Designing a minibinder against a gamma-butyrobetaine hydroxylase-like domain

A tyrosine, with its broad ring and polar tip, stands out on one strand of our target site, among small nonpolar side chains and loops that carry a cysteine and several charges. The target is the gamma-butyrobetaine hydroxylase-like N-terminal domain-containing protein of an Acidobacteriota bacterium.

Its sequence is: MKPARIEIFPSGELGIVWEDGHESFYPGKDLRCQCRCALCVDEATGRKILDDARVPGDVRPARADPVGNYGINIAFSDGHSTGIYANRWLREHCPCGGPH

Our binder has 70 residues and starts as: GVDLYIEEEGDPETVTLIISDGDGVEIFRATVPAEEFPEDAAEFFRRAIRTRSPEEVRALFENFIRIFLQ

Here is the predicted structure of the unmutated complex.
Amino acid sequence: MKPARIEIFPSGELGIVWEDGHESFYPGKDLRCQCRCALCVDEATGRKILDDARVPGDVRPARADPVGNYGINIAFSDGHSTGIYANRWLREHCPCGGPH
Amino acid sequence: GVDLYIEEEGDPETVTLIISDGDGVEIFRATVPAEEFPEDAAEFFRRAIRTRSPEEVRALFENFIRIFLQ
């Protein structure tokens, strides 16, 4: 499943409208704290490096760029820009609480 | 600067990212099979090379490999 539209809201959420019409809204801090790039997760061990408590509470997405049909690169207001979020991961982790 | 090469004549099956300093001295190089780096991912990185710092492009490339090719 891939995004049909990606939007950043002034409220600090990333919005995705999927090709099947489902809509997902992701709080920016939740996405930021779940980043798995090499700065946030130790590549050799898989341990999380990022301390969630040190992420600003008002962090939000600043840019969202598709990486082909695989995922989305999200840059955040705290200056972190290296995270890539797989489309499958985003769909599976939609906060709506419904089946995906 | 940052360069992305797709090897087509000698070994068309690889993609190479090279990062050089301001004097042209190579400081980073990574090569992956081209089948693991399809054209639409390549297009993202071609845009990233023009707009992002070399450190960002390196991190994005390594992150892409880890997430999708491992």

All structures and outcomes here are computed, and none comes from an experiment. Each variant is built on and compared with the best design so far, which we call the reference.

1. Can you say whether N63T, in the binder's second helix, raises predicted binding? It does. Asparagine lies against target C37 and hydrogen-bonds to the T82 backbone. Threonine keeps C37, bonds to the backbone of target A38 instead, and reaches I84. Its methyl and hydroxyl groups plausibly suit this partly nonpolar spot. N63T enters the reference.

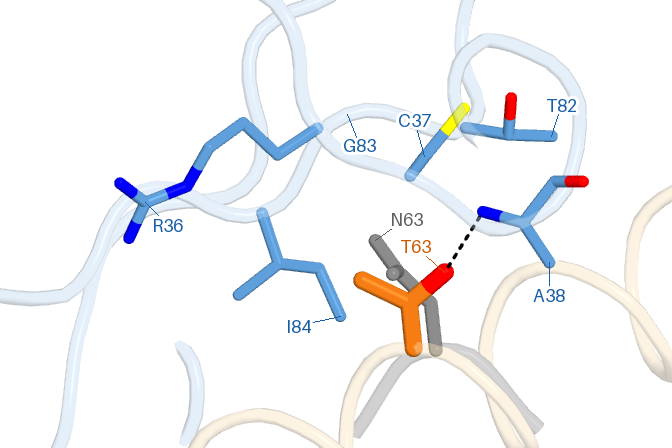
N63T, with the old side chain gray, the new one orange, and target residues including C37, A38, T82 and I84 blue. In every panel, a dashed line is a polar contact in that particular model; the text counts only contacts that most of the models share.

2. How would you expect L60Q, in the same helix, to fare against the reference? It fares far worse in the prediction. Leucine covers target T82 and I84, whereas glutamine keeps T82, bonds to the S81 backbone and leaves I84. Binder T63 loses I84 too. The new hydrogen bond apparently cannot repay the lost nonpolar contact, and L60 stays.

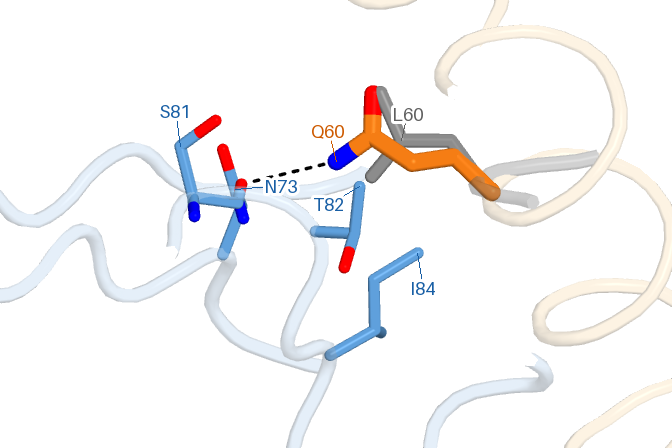
L60Q beside target N73, S81, T82 and I84.

3. Could R66Y, further along that helix, weaken the interaction? Unlikely; predicted binding stays similar. Arginine bonds to the target backbone at R36, C37 and V41 and rests against E43, while tyrosine only grazes this loop. Those bonds may matter less than they appear to. We keep R66.

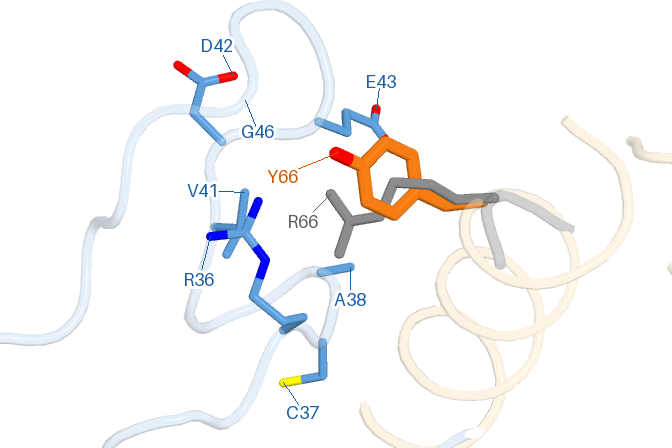
R66Y beside target R36, C37, V41, E43 and G46.

4. Is the L60Y variant predicted to bind worse than the reference? Yes, far worse. It cannot be placed reliably on the target, so we have no new contacts to read. Perhaps the ring is too bulky for leucine's place against target T82 and I84. Leucine remains.

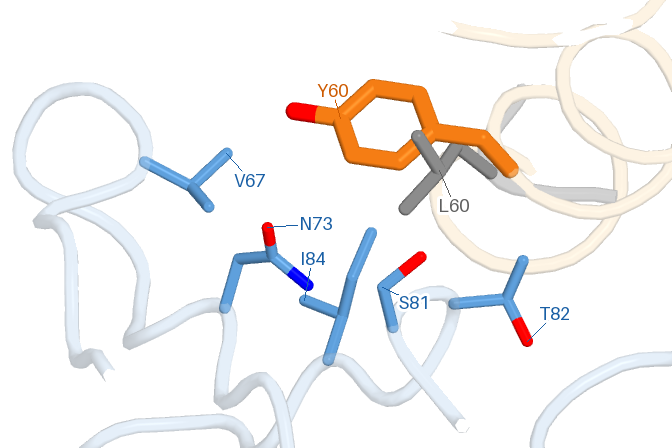
L60Y with target V67, N73, S81, T82 and I84.

5. True or false: A41Q, in the binder's first helix, makes it bind less tightly? True, by prediction. Alanine just brushes target G68. Glutamine bonds to that residue's backbone and meets V67, but binder P38 loses target Y70. A long polar side chain may unsettle the fit around that ring, and the substitution is dropped.

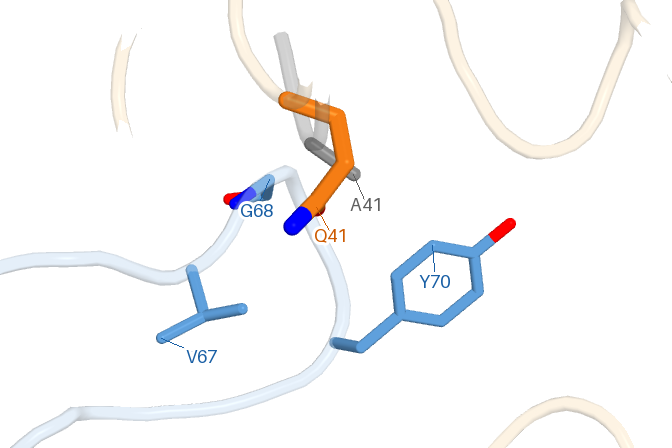
A41Q near target V67, G68 and Y70.

6. Would I67L, in the second helix, compromise the binder's hold? Unlikely; the hold is predicted to tighten. Both isomers touch target I84, so the local contact does not explain the gain. Elsewhere, binder A41 and the backbone of binder E36 now engage target Y70, suggesting that leucine lets the binder seat better. We carry I67L forward.

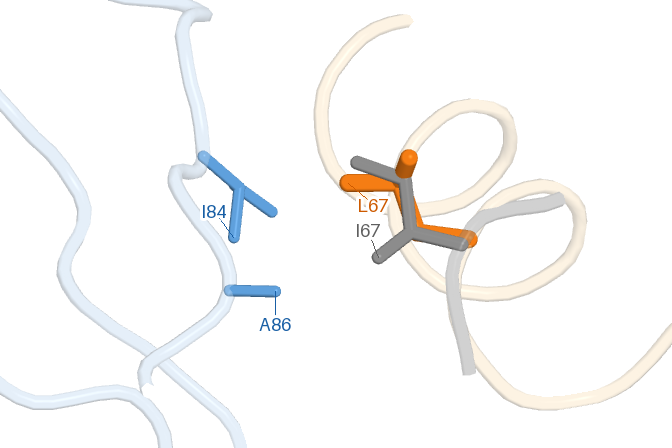
I67L beside target I84 and A86.

7. Does R66E raise predicted binding? It doesn't; it lowers it. Glutamate gives up arginine's contacts with target R36, V41 and E43 and finds no lasting replacement, while binder E62 ends up near target E43. Since tyrosine is tolerated here, repulsion from this acidic loop is a likelier cause than the missing hydrogen bonds. R66 stays.

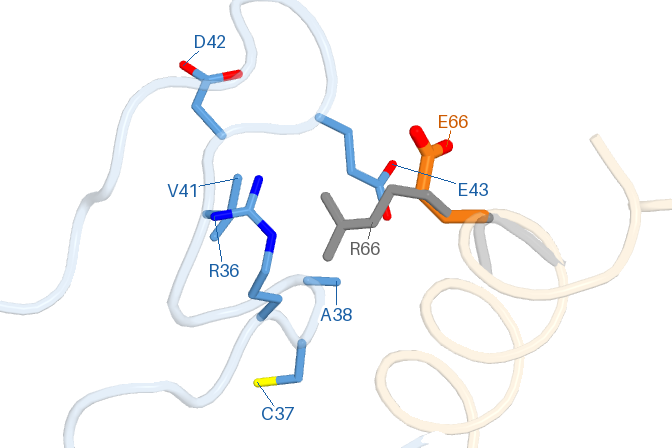
R66E with target R36, V41, D42 and E43.

8. How does a variant with A41V, F44S, E62K and L69I fare? It is predicted to fare better. In the first helix, valine keeps alanine's contact with target Y70. Serine trades phenylalanine's contacts with target D65 and N73 for bonds to the P66 and G68 backbone, still touching V67. Binder F45 also gains target V67. Lysine at 62 only skims target A38 and E43 but may relieve repulsion, and binder position 69 stays off the interface. No substitution can be credited alone, and all four join the reference.

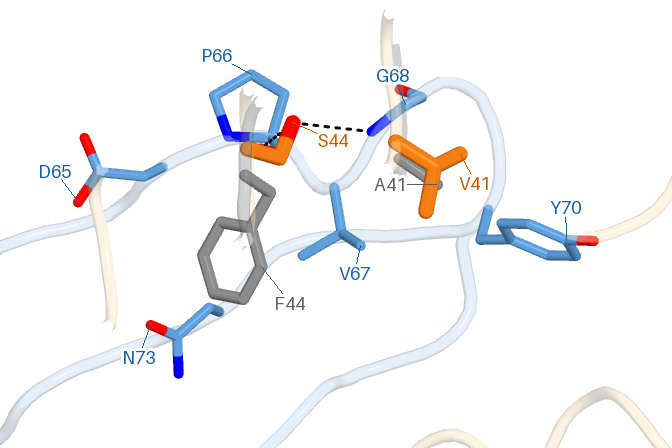
F44S and A41V with target D65, P66, V67, G68, Y70 and N73.

9. Could E36N, V41A, R52H and T63D together weaken the interaction? Yes, the prediction is far weaker, with no dependable binding geometry. In the reference, binder E36 and V41 engage target Y70, the loop residue R52 bonds to target N73 and S81, and T63 meets target C37 and I84. Burying a charge at 63 could be costly, but we cannot separate the causes. None is kept.

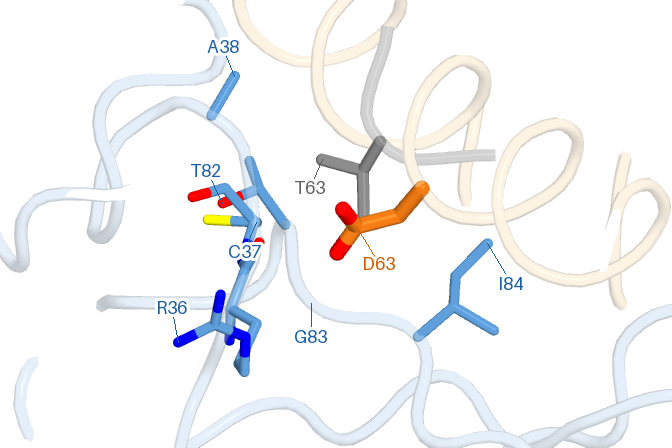
T63D among target C37, A38, T82 and I84.

10. Is the K62L variant worse at binding than the reference? No, they are predicted to be comparable. Leucine settles against target A38, which lysine hardly reaches, and binder D40 picks up target G68. This second-helix position seems too peripheral for the added contact to matter. K62 remains.

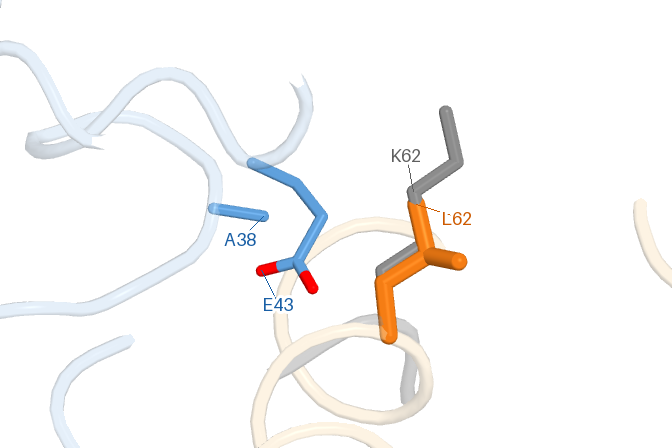
K62L near target A38 and E43.

11. True or false: a variant with Y5T, E9D, V15K and F64Y binds less tightly? False; modelled binding is roughly equal. The first three positions lie off the interface. In the second helix, tyrosine keeps phenylalanine's contact with target Y70 and adds V67, while binder E36 loses its bonds to Y70. Gains and losses may cancel, and the reference is unchanged.

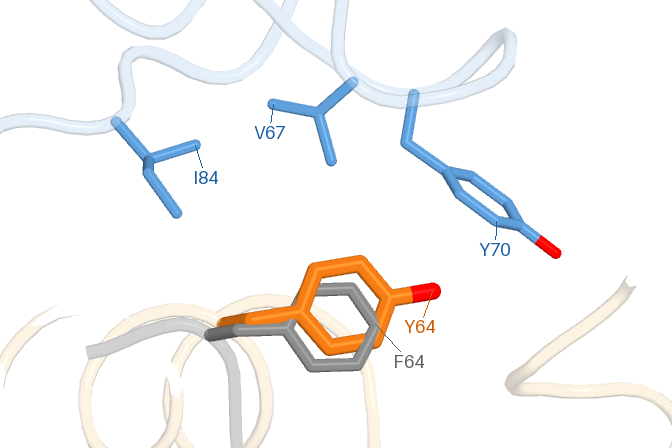
F64Y with target V67, Y70 and I84.

12. Would A30R, P33N, R52M and F68N compromise the hold? Yes, severely, according to the prediction. Binder positions 30 and 33, on a strand, engage nothing on the target. Methionine touches target S81 but lacks arginine's bonds to N73 and S81. Asparagine, in the second helix, retains target Y70 but loses phenylalanine's reach to I84 and A86. Either loss could matter, and we keep none of these changes.

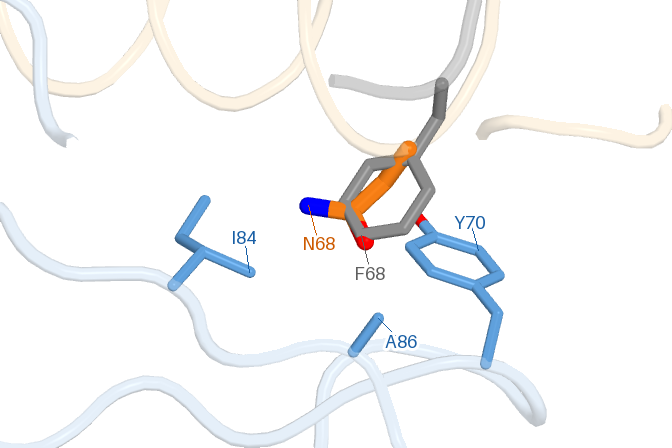
F68N beside target Y70, I84 and A86.

13. Can you say whether D40Q, A59L, K62Y and L67W raise predicted binding? They don't; they lower it sharply. Glutamine loses aspartate's faint contact with target G68 and N69, leucine keeps alanine's target partners L39 and T82, and tyrosine gains a bond to target E43. Tryptophan leaves target I84 for the R36 backbone, and binder T63 loses its bond to target A38. The combined bulk may displace the second helix. The reference stands.

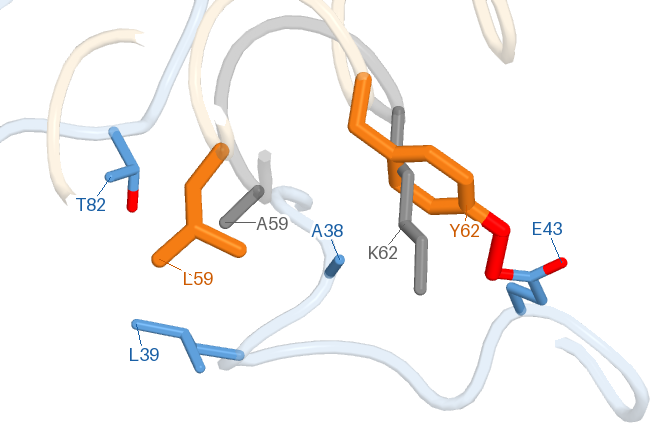
A59L and K62Y with target A38, L39, E43 and T82.

14. How does a variant with E36D, S44D, R66L and F68R compare with the reference? It fares far worse in the prediction and finds no trustworthy placement. All four original residues touch the target. New charges where binder S44 meets target V67, and where binder F68 meets target Y70, I84 and A86, are plausible but unproven causes. We discard it.

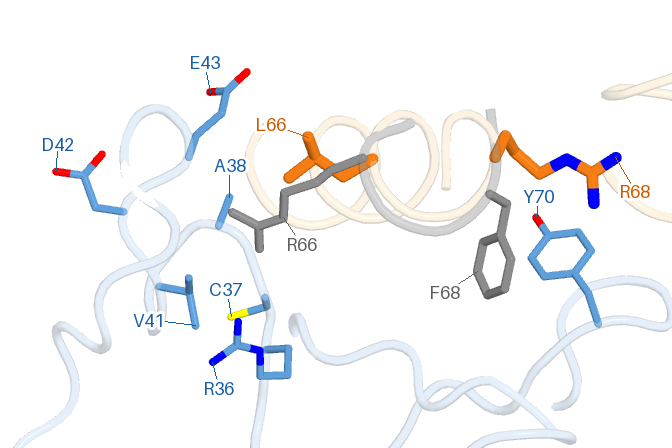
R66L and F68R with target R36, C37, V41, E43 and Y70.

15. Could V41T, in the binder's first helix, weaken the interaction? Yes, it is predicted to weaken it greatly. Valine rests on target Y70, whereas threonine lies against G68. Binder S44 also loses its bond to target P66, and binder L67 leaves target I84. The side chains are similar in shape, so polarity is the likely cause, consistent with glutamine at this position. Valine stays.

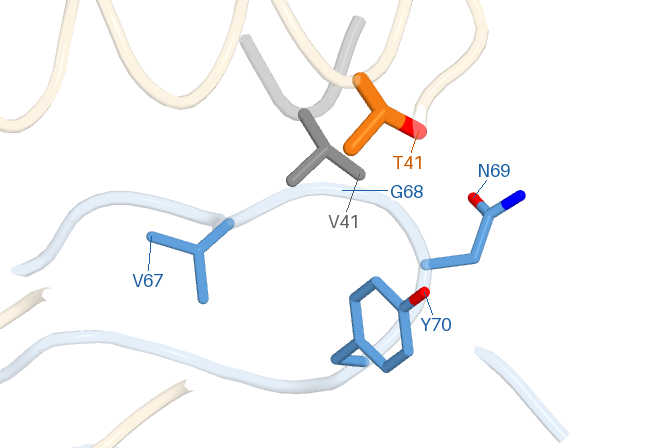
V41T near target V67, G68, N69 and Y70.

16. Is a variant with V41A, A59M, T63W and F64L worse at binding? Yes, it is predicted to be far worse, and its position on the target is uncertain. Binder residues 41 and 64 shrink where they meet target Y70, while 59 and 63 grow where they face target L39, T82, C37 and I84. Gaps and crowding could both contribute. Nothing carries forward.

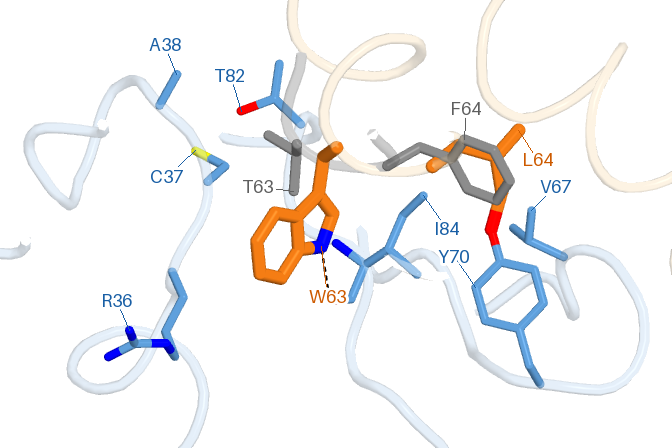
T63W and F64L with target C37, A38, V67, Y70, T82 and I84.

17. True or false: E36I, in a binder loop, makes binding less tight? True, much less tight by prediction. Isoleucine keeps the backbone hydrogen bond to target Y70 but cannot make glutamate's side-chain bond. Yet variant 11 loses both without a net penalty, so the contacts do not fully explain this drop. We retain E36.

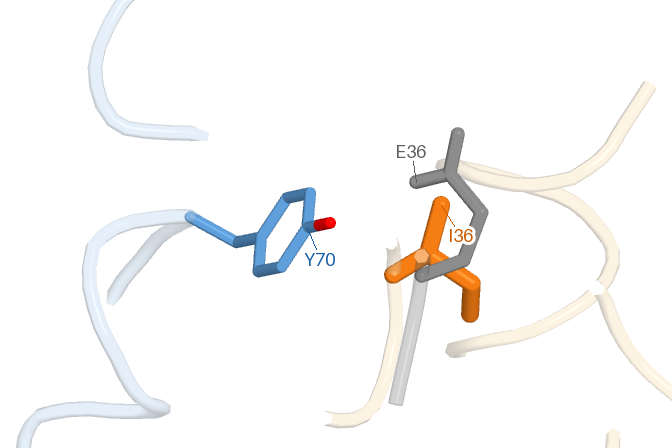
E36I beside target Y70.

18. Would F68L compromise the binder's hold? Yes, the predicted loss is large. Phenylalanine spans target Y70, I84 and A86, while leucine reaches only Y70, and a new contact between binder R66 and target A38 does not compensate. Asparagine shows the same shortened reach, so the ring's size and shape probably matter beyond its being nonpolar. F68 stays.

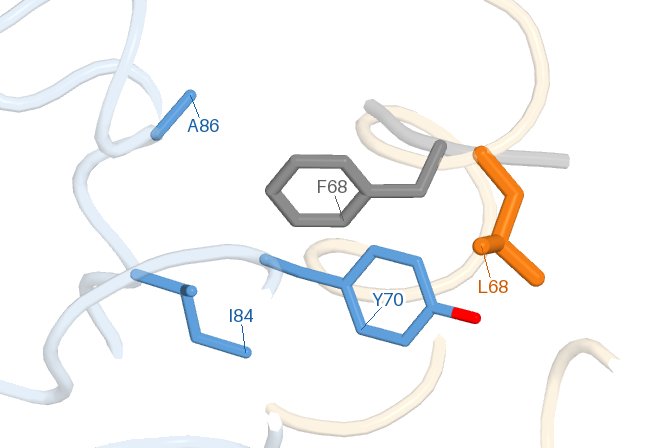
F68L with target Y70, I84 and A86.

The best design overall is variant 8, carrying A41V, F44S, E62K, N63T, I67L and L69I. It is predicted to bind far better than the starting design, with a confidently modelled interface.

Its sequence is: GVDLYIEEEGDPETVTLIISDGDGVEIFRATVPAEEFPEDVAESFRRAIRTRSPEEVRALFKTFIRLFIQ

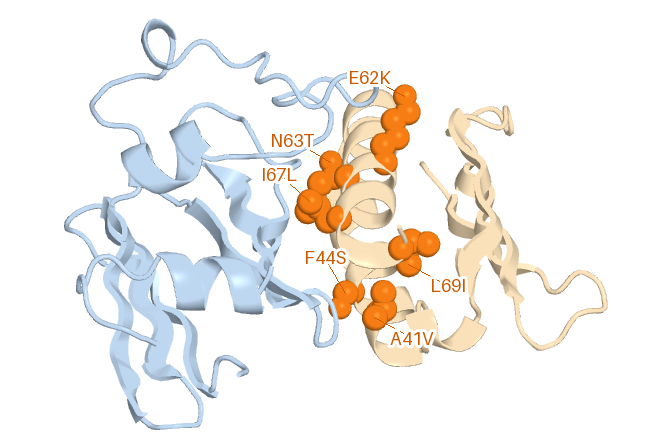
The whole final complex, with the target pale blue, the binder pale orange, and side chains that differ from the start as orange spheres.

So what does this target want? The predictions favor a helix that covers target T82, I84, A86 and Y70 with closely fitted side chains: leucine at binder positions 60 and 67, threonine at 63 and phenylalanine at 68. Around target Y70 they favor valine at binder 41 and glutamate at 36, and accept phenylalanine or tyrosine at 64. Binder S44 and R52 supply hydrogen bonds, though neither is tested alone. Binder positions 62 and 66, near the target's acidic loop, are more forgiving, taking lysine or leucine and arginine or tyrosine, respectively.

The predictions disfavor polar side chains at binder 41, glutamine or tyrosine at 60, a negative charge at 66 and loss of the ring at 68. Added bulk at 59, 63 and 67 also looks risky, although that evidence comes only from combined substitutions.